A binder for this site on HypA, a bacterial hydrogenase maturation factor, faces two kinds of chemistry: a strand edge with backbone groups available for hydrogen bonding, and a helical surface where nonpolar side chains lie among charged ones. All structures and effects on binding here are computed predictions, not measurements.

Target sequence: MHEMALAQSIMDIVEQEMTRHGATRVSLIRLQVGEFTAVVPESLAFCFEVMTKGTPFEGVKLELNPVPLTGRCQGCGKEFKIRDYHFICPQCESKDIETIAGKELLVKEIEAE

Starting binder: RRIRVARRAVRRGGRESPLRLILWMEKLVEAYEELRRRGRLSRRKARIIARIFEGLLDELDEFLDRIDNPELRRADRRFRKFAREVERV

Predicted starting complex, target first:
């Protein structure tokens, strides 16, 4: 339950990258958000609207790209989408599953001037 | 121009300062009142605001369990009253 803190962390990264590249204005922030992070996209977007109101970042658009929860069976090597958090291999029924995607919270790129 | 970032946004379990929590809650109150004034407050938006508020209040309460501060306790009561109002929408 830390959407405001997550939004602040993302904005800190964006500001750092803008300074690093000599940019003064950002129009779009692209994020990759894994299913296993339990981030609610609409809640995060609302936090951004609240946090940026009255600042130079007001009006920035947020693009959230979901990343499905994906596992690899350690018993047989099959890679599969994990549905309903059912961590069982559909091929061999092993419960020894490694999560290989779906935990991402990544600022992928920004569009800035 | 497109700037590739590829940096992980850290989801921290650390505590925010009480003043930062208050600031964020004040911004949420302002956003709620603006939405209501403009006739754009939906039940869905109200539930989002309430859920975010609950998390912030829980963290403030954890601080108040350790350190008694009358001004922060008054703010906590005010924000809880606001949260109950939002929940009724």
């Amino acid at each position: 339950m830390h959407e405001m803190a997550l939004a602040q962390s993302i904005m800190d990264i964006v500001e750092q990258e803008m300074t690093r590249h000599g940019a003064t204005r950002v129009s779009l922030i692209r994020l990759q958000v894994g299913e296993f992070t339990a981030v609610v996209p609409e809640s995060l977007a609302f936090c951004f609207e609240v946090m940026t109101k009255g600042t130079p970042f007001e009006g920035v658009k947020l693009e959230l790209n979901p990343v499905p929860l994906t596992g690899r069976c350690q018993g047989c090597g099959k890679e599969f989408k994990i549905r309903d958090y059912h961590f069982i291999c559909p091929q061999c029924e092993s419960k020894d599953i490694e999560t290989i995607a779906g935990k991402e919270l990544l600022v992928k790129e920004i569009e800035a001037e | 121009r497109r700037i590739r970032v590829a940096r992980r946004a850290v989801r921290r379990g650390g505590r925010e300062s009480p003043l930062r929590l208050i600031l964020w809650m004040e911004k949420l109150v302002e956003a709620y009142e603006e939405l209501r004034r403009r006739g754009r407050l939906s039940r869905r938006k109200a539930r989002i605001i309430a859920r975010i508020f609950e998390g912030l209040l829980d963290e403030l309460d954890e601080f108040l369990d350790r350190i008694d501060n009358p001004e922060l306790r008054r703010a906590d009561r005010r924000f809880r009253k606001f949260a109950r109002e939002v929940e009724r929408v």

The binder lays two short strands along the strand edge and two helices against the helical surface. Each trial edits the parent, the best design so far. Residues belong to the binder unless marked as the target's.

Let's talk about R8->Q/L28->Y. It is predicted to hurt binding greatly. Both original residues only graze the target. Q8, in the second strand, now hydrogen-bonds to the backbone of target L105, and Y28, in the first helix, meets target M4, F46 and V50. These added contacts do not explain the loss.

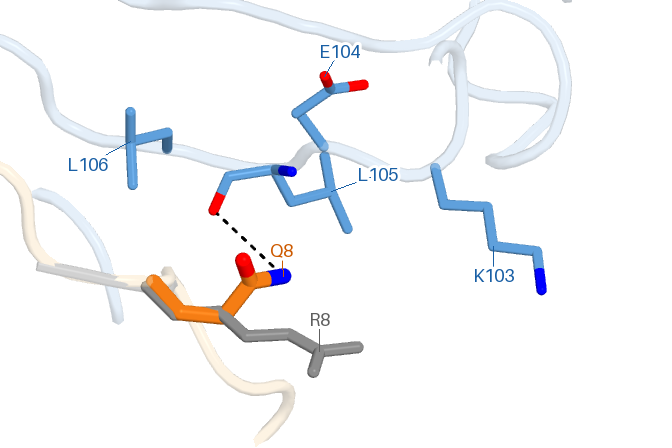
R8->Q beside target K103 to L106, with the old side chain gray, the new one orange and target residues blue. Dashes in these pictures mark polar contacts in a single prediction; the text counts only contacts that most of the models share.

The R12->Y/W24->I variant's predicted affinity sinks far below the parent's. Loop residue R12 has no stable contact, whereas W24, in the first helix, rests against target M4, A5 and Q8. The variant cannot be placed reliably, so blaming the lost ring is only an inference.

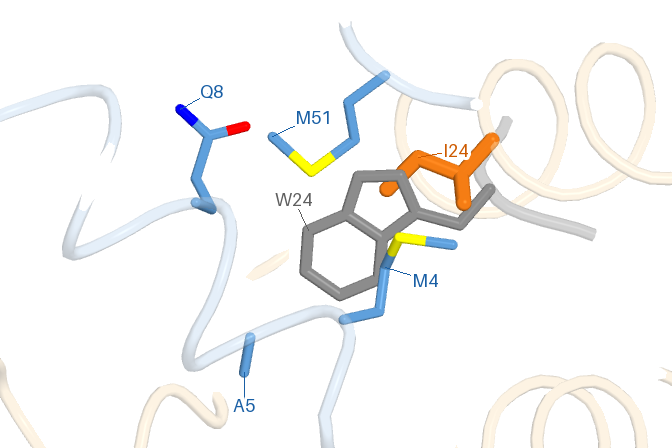
W24->I with target M4, A5, Q8 and M51.

Predicted affinity class for R1->G/R11->Q/W24->D: compromised. G1 keeps its backbone pairing with target A112 but loses the hydrogen bond to target H21. Loop residue 11 shifts from target L105 to target M1, and D24 retains only target M4. A carboxylate probably suits that nonpolar neighbor poorly, though any of the edits could contribute.

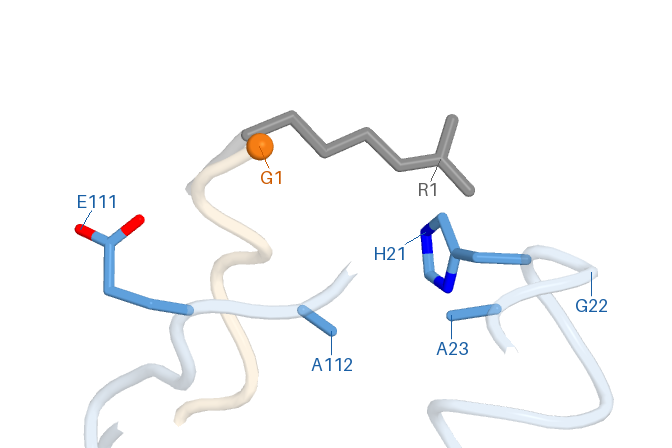
R1->G near target H21 and A112.

Computed binding verdict for A6->L/R8->F: steady. L6 preserves the backbone hydrogen bonds to target V107 and K108 and adds side-chain contact with the latter, while F8 lies against target E104 and L106. The extra packing brings no evident gain, and the parent stays.

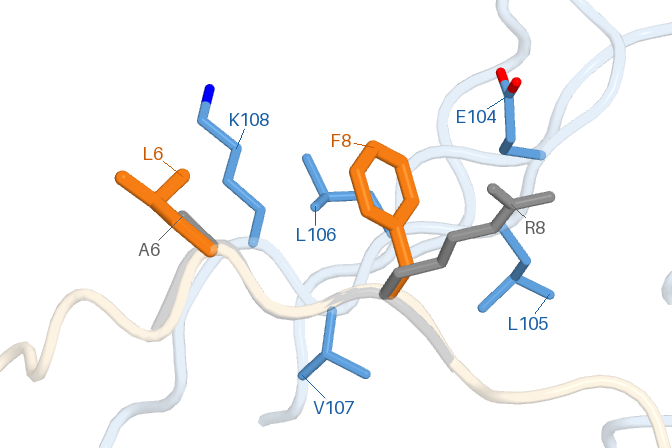
A6->L/R8->F along target E104 to K108.

Consider R7->L/I48->L. It leaves predicted binding about the same. L7 gives up a salt bridge to target E17 and hydrogen bonds to target Q16 and V107, touching target L106 and K108 instead. L48, in the second helix, loses target E42. Backbone pairing disappears at A6 but appears between V10 and target L105, perhaps compensating.

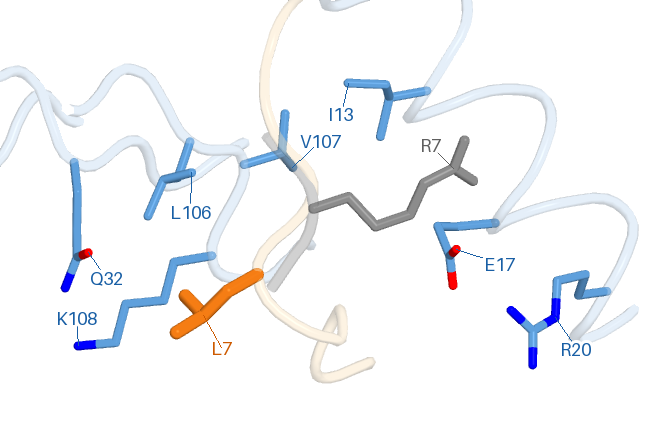
R7->L with target E17, L106, V107 and K108.

The A31->V/L56->Q/E59->A variant's affinity is expected to fall below the parent's. V31, in the first helix, packs more fully against target F46 and V50. In the second helix, Q56 meets target M4 and A59 loses a glancing contact with target H2. The cost may be indirect, since W24 leaves target A5 and Q8, and R51 loses its hydrogen bond to target S43.

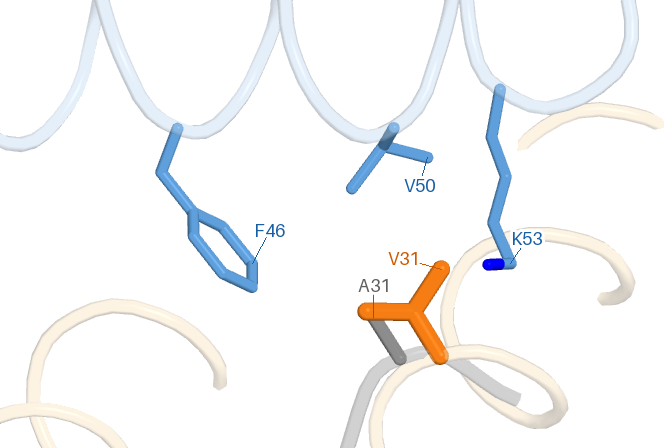
A31->V beside target F46, V50 and K53.

Predicted affinity class for R7->I/R20->D/K45->E: severely compromised. In the parent, R7 pairs with target E17, binder R20 brushes target Q8, and K45 lies on target F46. No dependable complex emerges for the variant. Removing positive charges and adding negative ones may be unfavorable near the target's acidic residues.

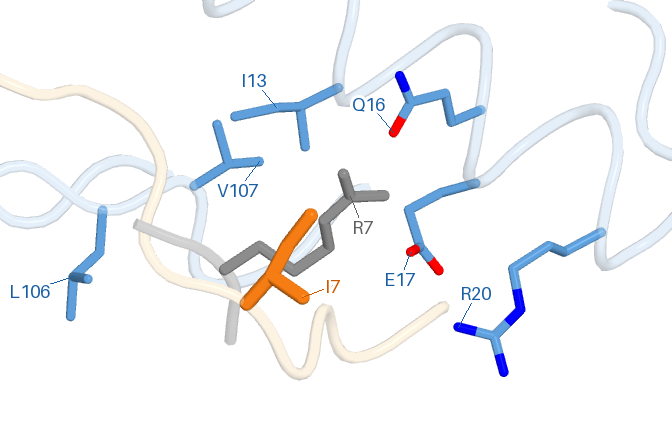
R7->I with target I13, Q16 and E17.

Modelled binding verdict for R1->Q/V5->Q: steady. Q1 loses its hydrogen bonds to target H21 and A112. Q5, between the strands, loses valine's packing around target V107 and I110 and its backbone bond to target K108. A new salt bridge from R2 to target E111, with V10 settling against target L6 and L105, may offset this.

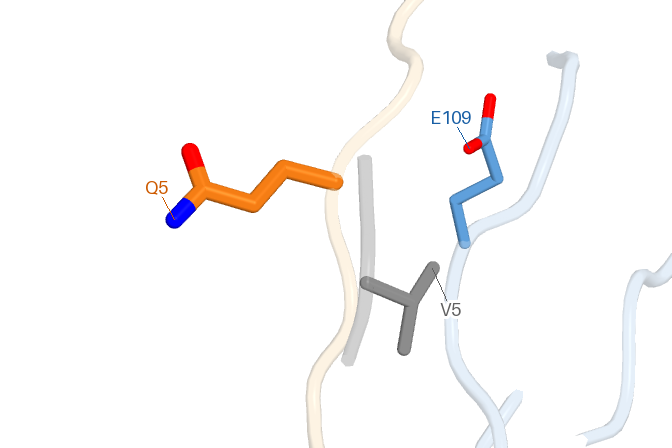
V5->Q near target E109, with the old binder laid onto the new pose.

Let's turn to A9->L/L28->H. It is predicted to weaken binding sharply. In the parent, loop residue A9 pairs with the backbone of target L105, and L28 skims target F46 and V50. The variant's placement is uncertain. Both trials that put a polar ring at position 28 fare badly, suggesting a preference for leucine, although neither isolates it.

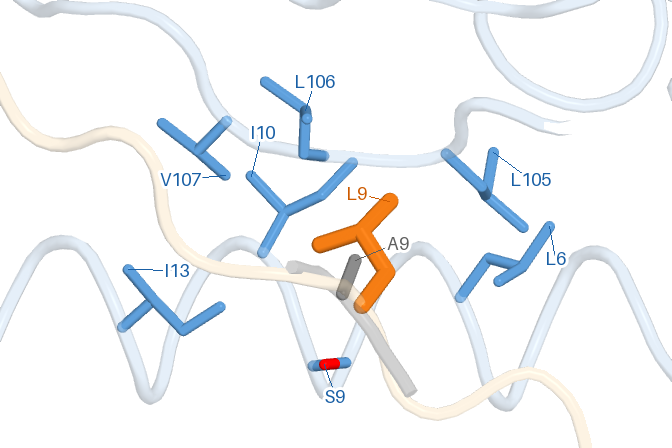
A9->L among target I10, I13, L105 and V107.

The W24->Y/R51->I/G55->I variant's computed affinity drops below the parent's. Y24 keeps target M4 and trades target A5 and Q8 for target M51. In the second helix, I51 forfeits the salt bridge to target E3 and the hydrogen bond to target S43, while I55 scarcely reaches target M1 and H2. Losing those polar links is a plausible cause.

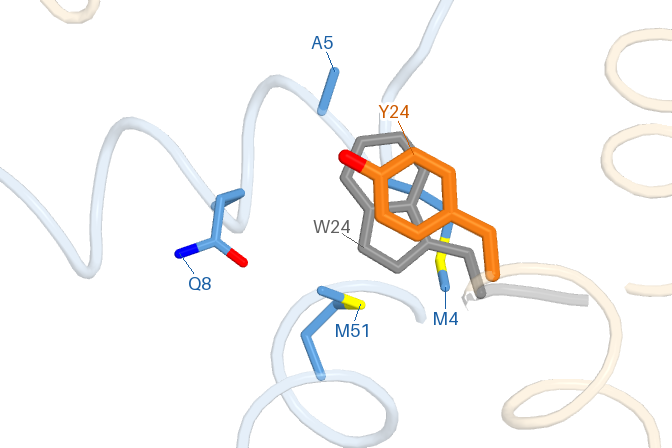
W24->Y with target M4, A5, Q8 and M51.

Expected affinity class for I49->L/L56->A/E59->L: severely compromised. L49 still touches target F46, while A56 and L59 turn marginal contacts with target M4 and H2, respectively, into packing. Binder R20 gains a salt bridge to target D12, and W24 loses target A5. Little here accounts for so large a drop.

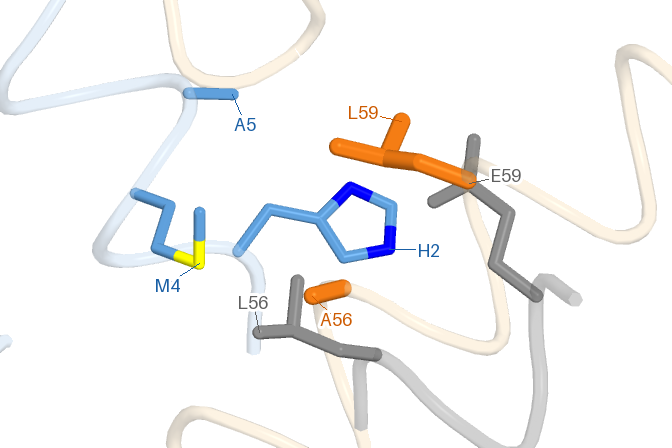
L56->A/E59->L near target H2, M4 and A5.

Predicted binding verdict for R8->P/A9->I/W24->Y: improved. P8 remains peripheral. I9 keeps the backbone bond to target L105 and adds packing against target I10, L105, L106 and V107. Y24 exchanges target Q8 for target M51, which K27 now also touches, and L28 reaches target M4. Filling the nonpolar patch beside position 9 plausibly helps, but the edits are not tested separately. All three carry forward in the new parent.

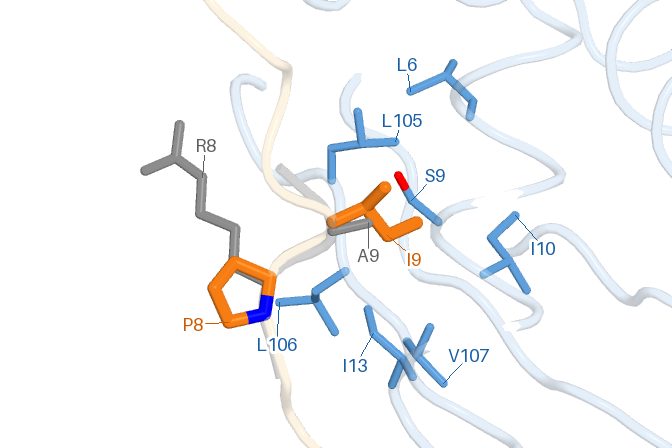
R8->P/A9->I with target I10, I13 and L105 to V107.

Let's talk about V5->E/R11->K. It is predicted to hurt binding. E5 forms a salt bridge with target R20 but sits near the like charge of target E17, losing valine's packing and backbone bond. A6 also comes unpaired, and K11 loses arginine's contacts with target T37 and L105. Since glutamine at position 5 is tolerated in an earlier trial, the negative charge or the loss of R11 may be responsible.

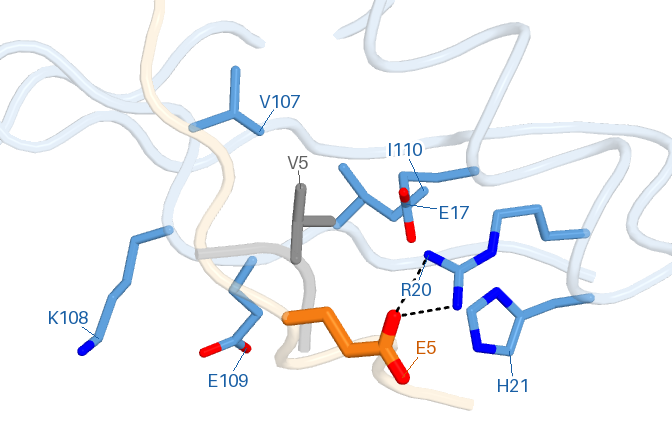
V5->E among target E17, R20 and V107 to I110.

The R7->G/A31->M variant's modelled affinity falls below the parent's. G7 retains the backbone bond to target V107 but has no side chain for target I13, Q16 and E17. M31 extends beyond target V50 to target F46 and E49. Leucine's earlier tolerance at position 7 suggests that the salt bridge is dispensable, so glycine's flexibility or bulk at position 31 may matter more.

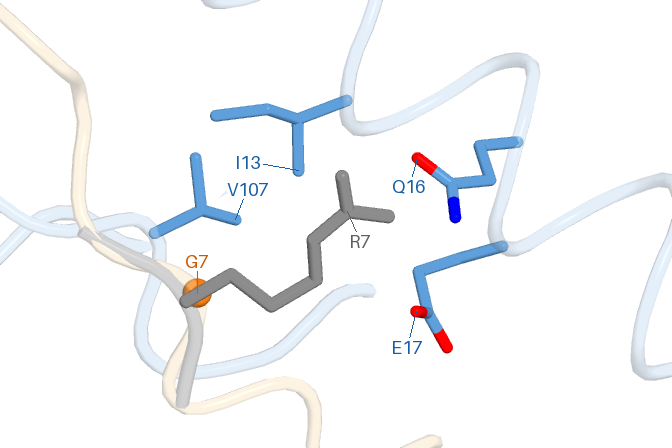
R7->G with target I13, Q16, E17 and V107.

Computed affinity class for A6->N/L23->F: improved. N6 keeps the backbone pairing with target V107 and K108 and adds a hydrogen bond to the latter. In the first helix, F23 reaches target M51, whereas leucine has no lasting contact. Aromatic rings pack well against methionine, so either edit could help. Both pass into the new parent.

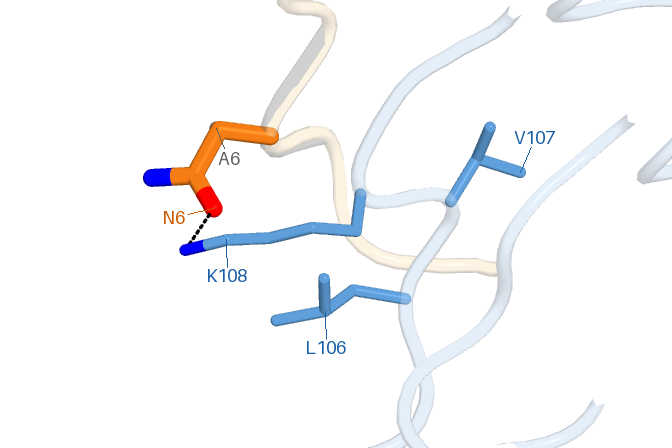
A6->N beside target L106, V107 and K108.

Predicted binding verdict for R11->Y/E16->T: worsened. Y11 touches target M1 and L6 but loses target L105 and the hydrogen bond to the backbone of target T37. Loop position 16 is marginal before and after. Arginine's long reach and hydrogen-bond donors may be hard to replace at position 11.

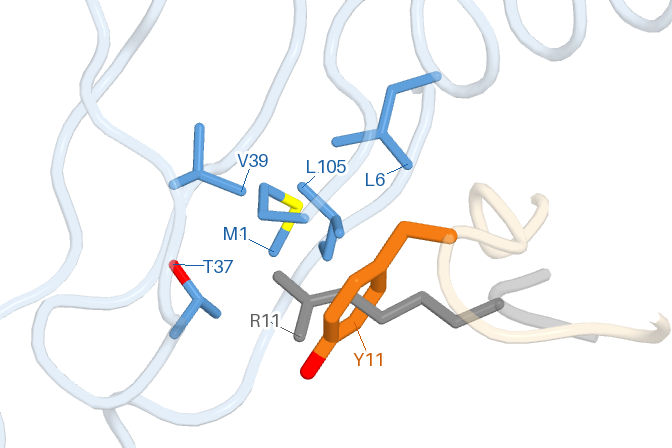
R11->Y with target M1, L6, T37 and L105.

Consider G55->V/E59->Q. It is expected to leave binding essentially unchanged. V55 packs against target H2, which glycine only grazes, while Q59 gives up glutamate's hydrogen bond and packing there. One contact with this histidine may substitute for the other, and the parent is retained.

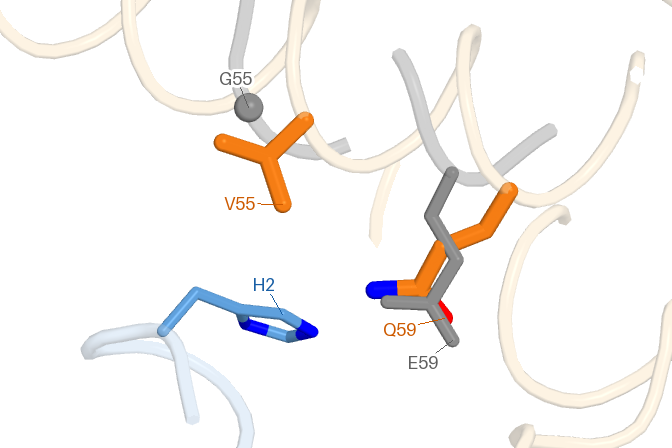
G55->V/E59->Q around target H2.

The A31->R/G55->F variant's predicted affinity lies far below the parent's. R31 trades target V50 for target F46 and a salt bridge to target E49, and F55 reaches target M4. Meanwhile F23 and K27 lose target M51, and L56 loses target H2. The larger side chains may be unseating the helices.

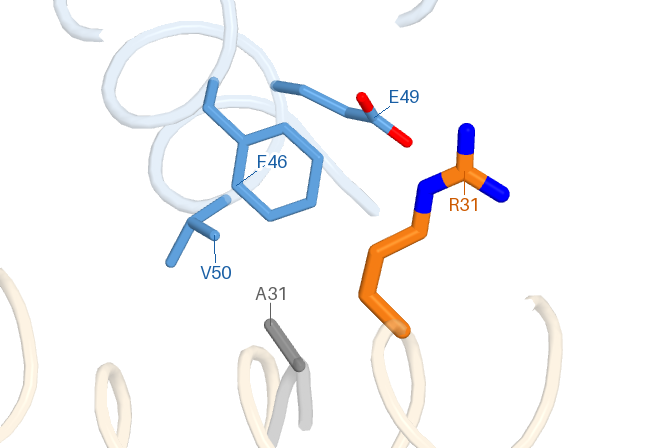
A31->R with target F46, E49 and V50.

Modelled affinity class for R4->Y/R44->H: unaltered. Y4, in the first strand, firms up a slight contact with target E109. H44, in the second helix, replaces the salt bridge to target E42 with a hydrogen bond and keeps the packing, which may suffice. Neither edit is kept.

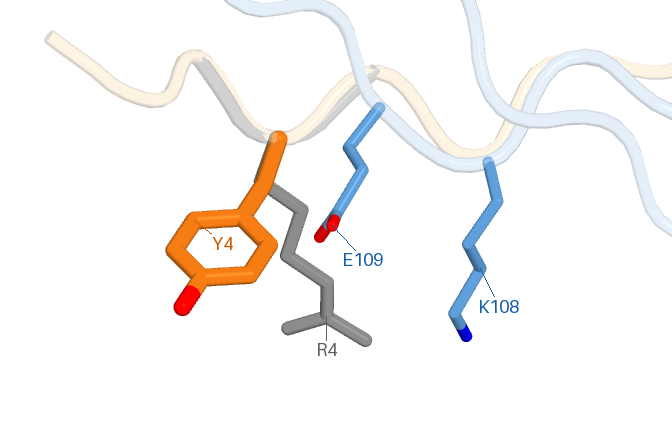
R4->Y beside target K108 and E109.

The best design combines A6->N/R8->P/A9->I/L23->F/W24->Y. It is predicted to bind far better than the starting binder, with a confidently modelled interface.

Final binder: RRIRVNRPIVRRGGRESPLRLIFYMEKLVEAYEELRRRGRLSRRKARIIARIFEGLLDELDEFLDRIDNPELRRADRRFRKFAREVERV

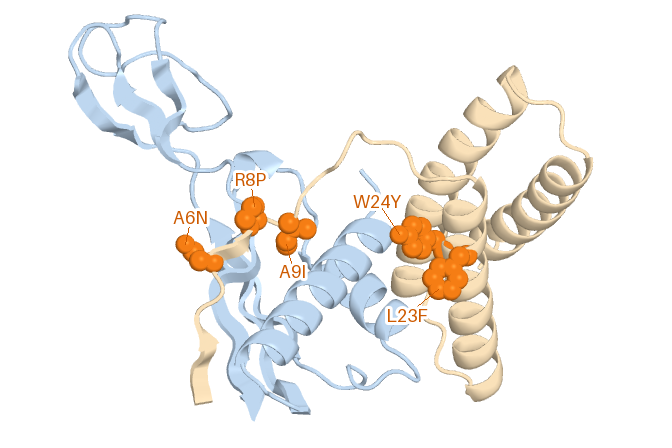
The final complex, with the target pale blue, the binder pale orange and side chains that differ from the start as orange spheres.

Along the strand edge, the predictions favor backbone pairing from binder positions 1, 3, 5, 6, 7 and 9 to the target stretch from L105 to A112. The favored side chains are a branched nonpolar one at 9, a hydrogen-bonding amide at 6, and arginine at 11 reaching target T37. Positions 4, 8 and 44 appear more permissive.

On the helical surface, they favor aromatic rings at 23 and 24 against the target's methionines, leucine at 28, a small residue at 31, nonpolar cover for target F46 from L35 and I49, and arginine at 51 for target E3 and S43. Because the edits come in groups, each preference is an inference. With that caution, the predictions argue against acids at 5 and 24, glycine at 7, polar rings at 28, replacing L56, and bulk that gains a local contact while disturbing its neighbors.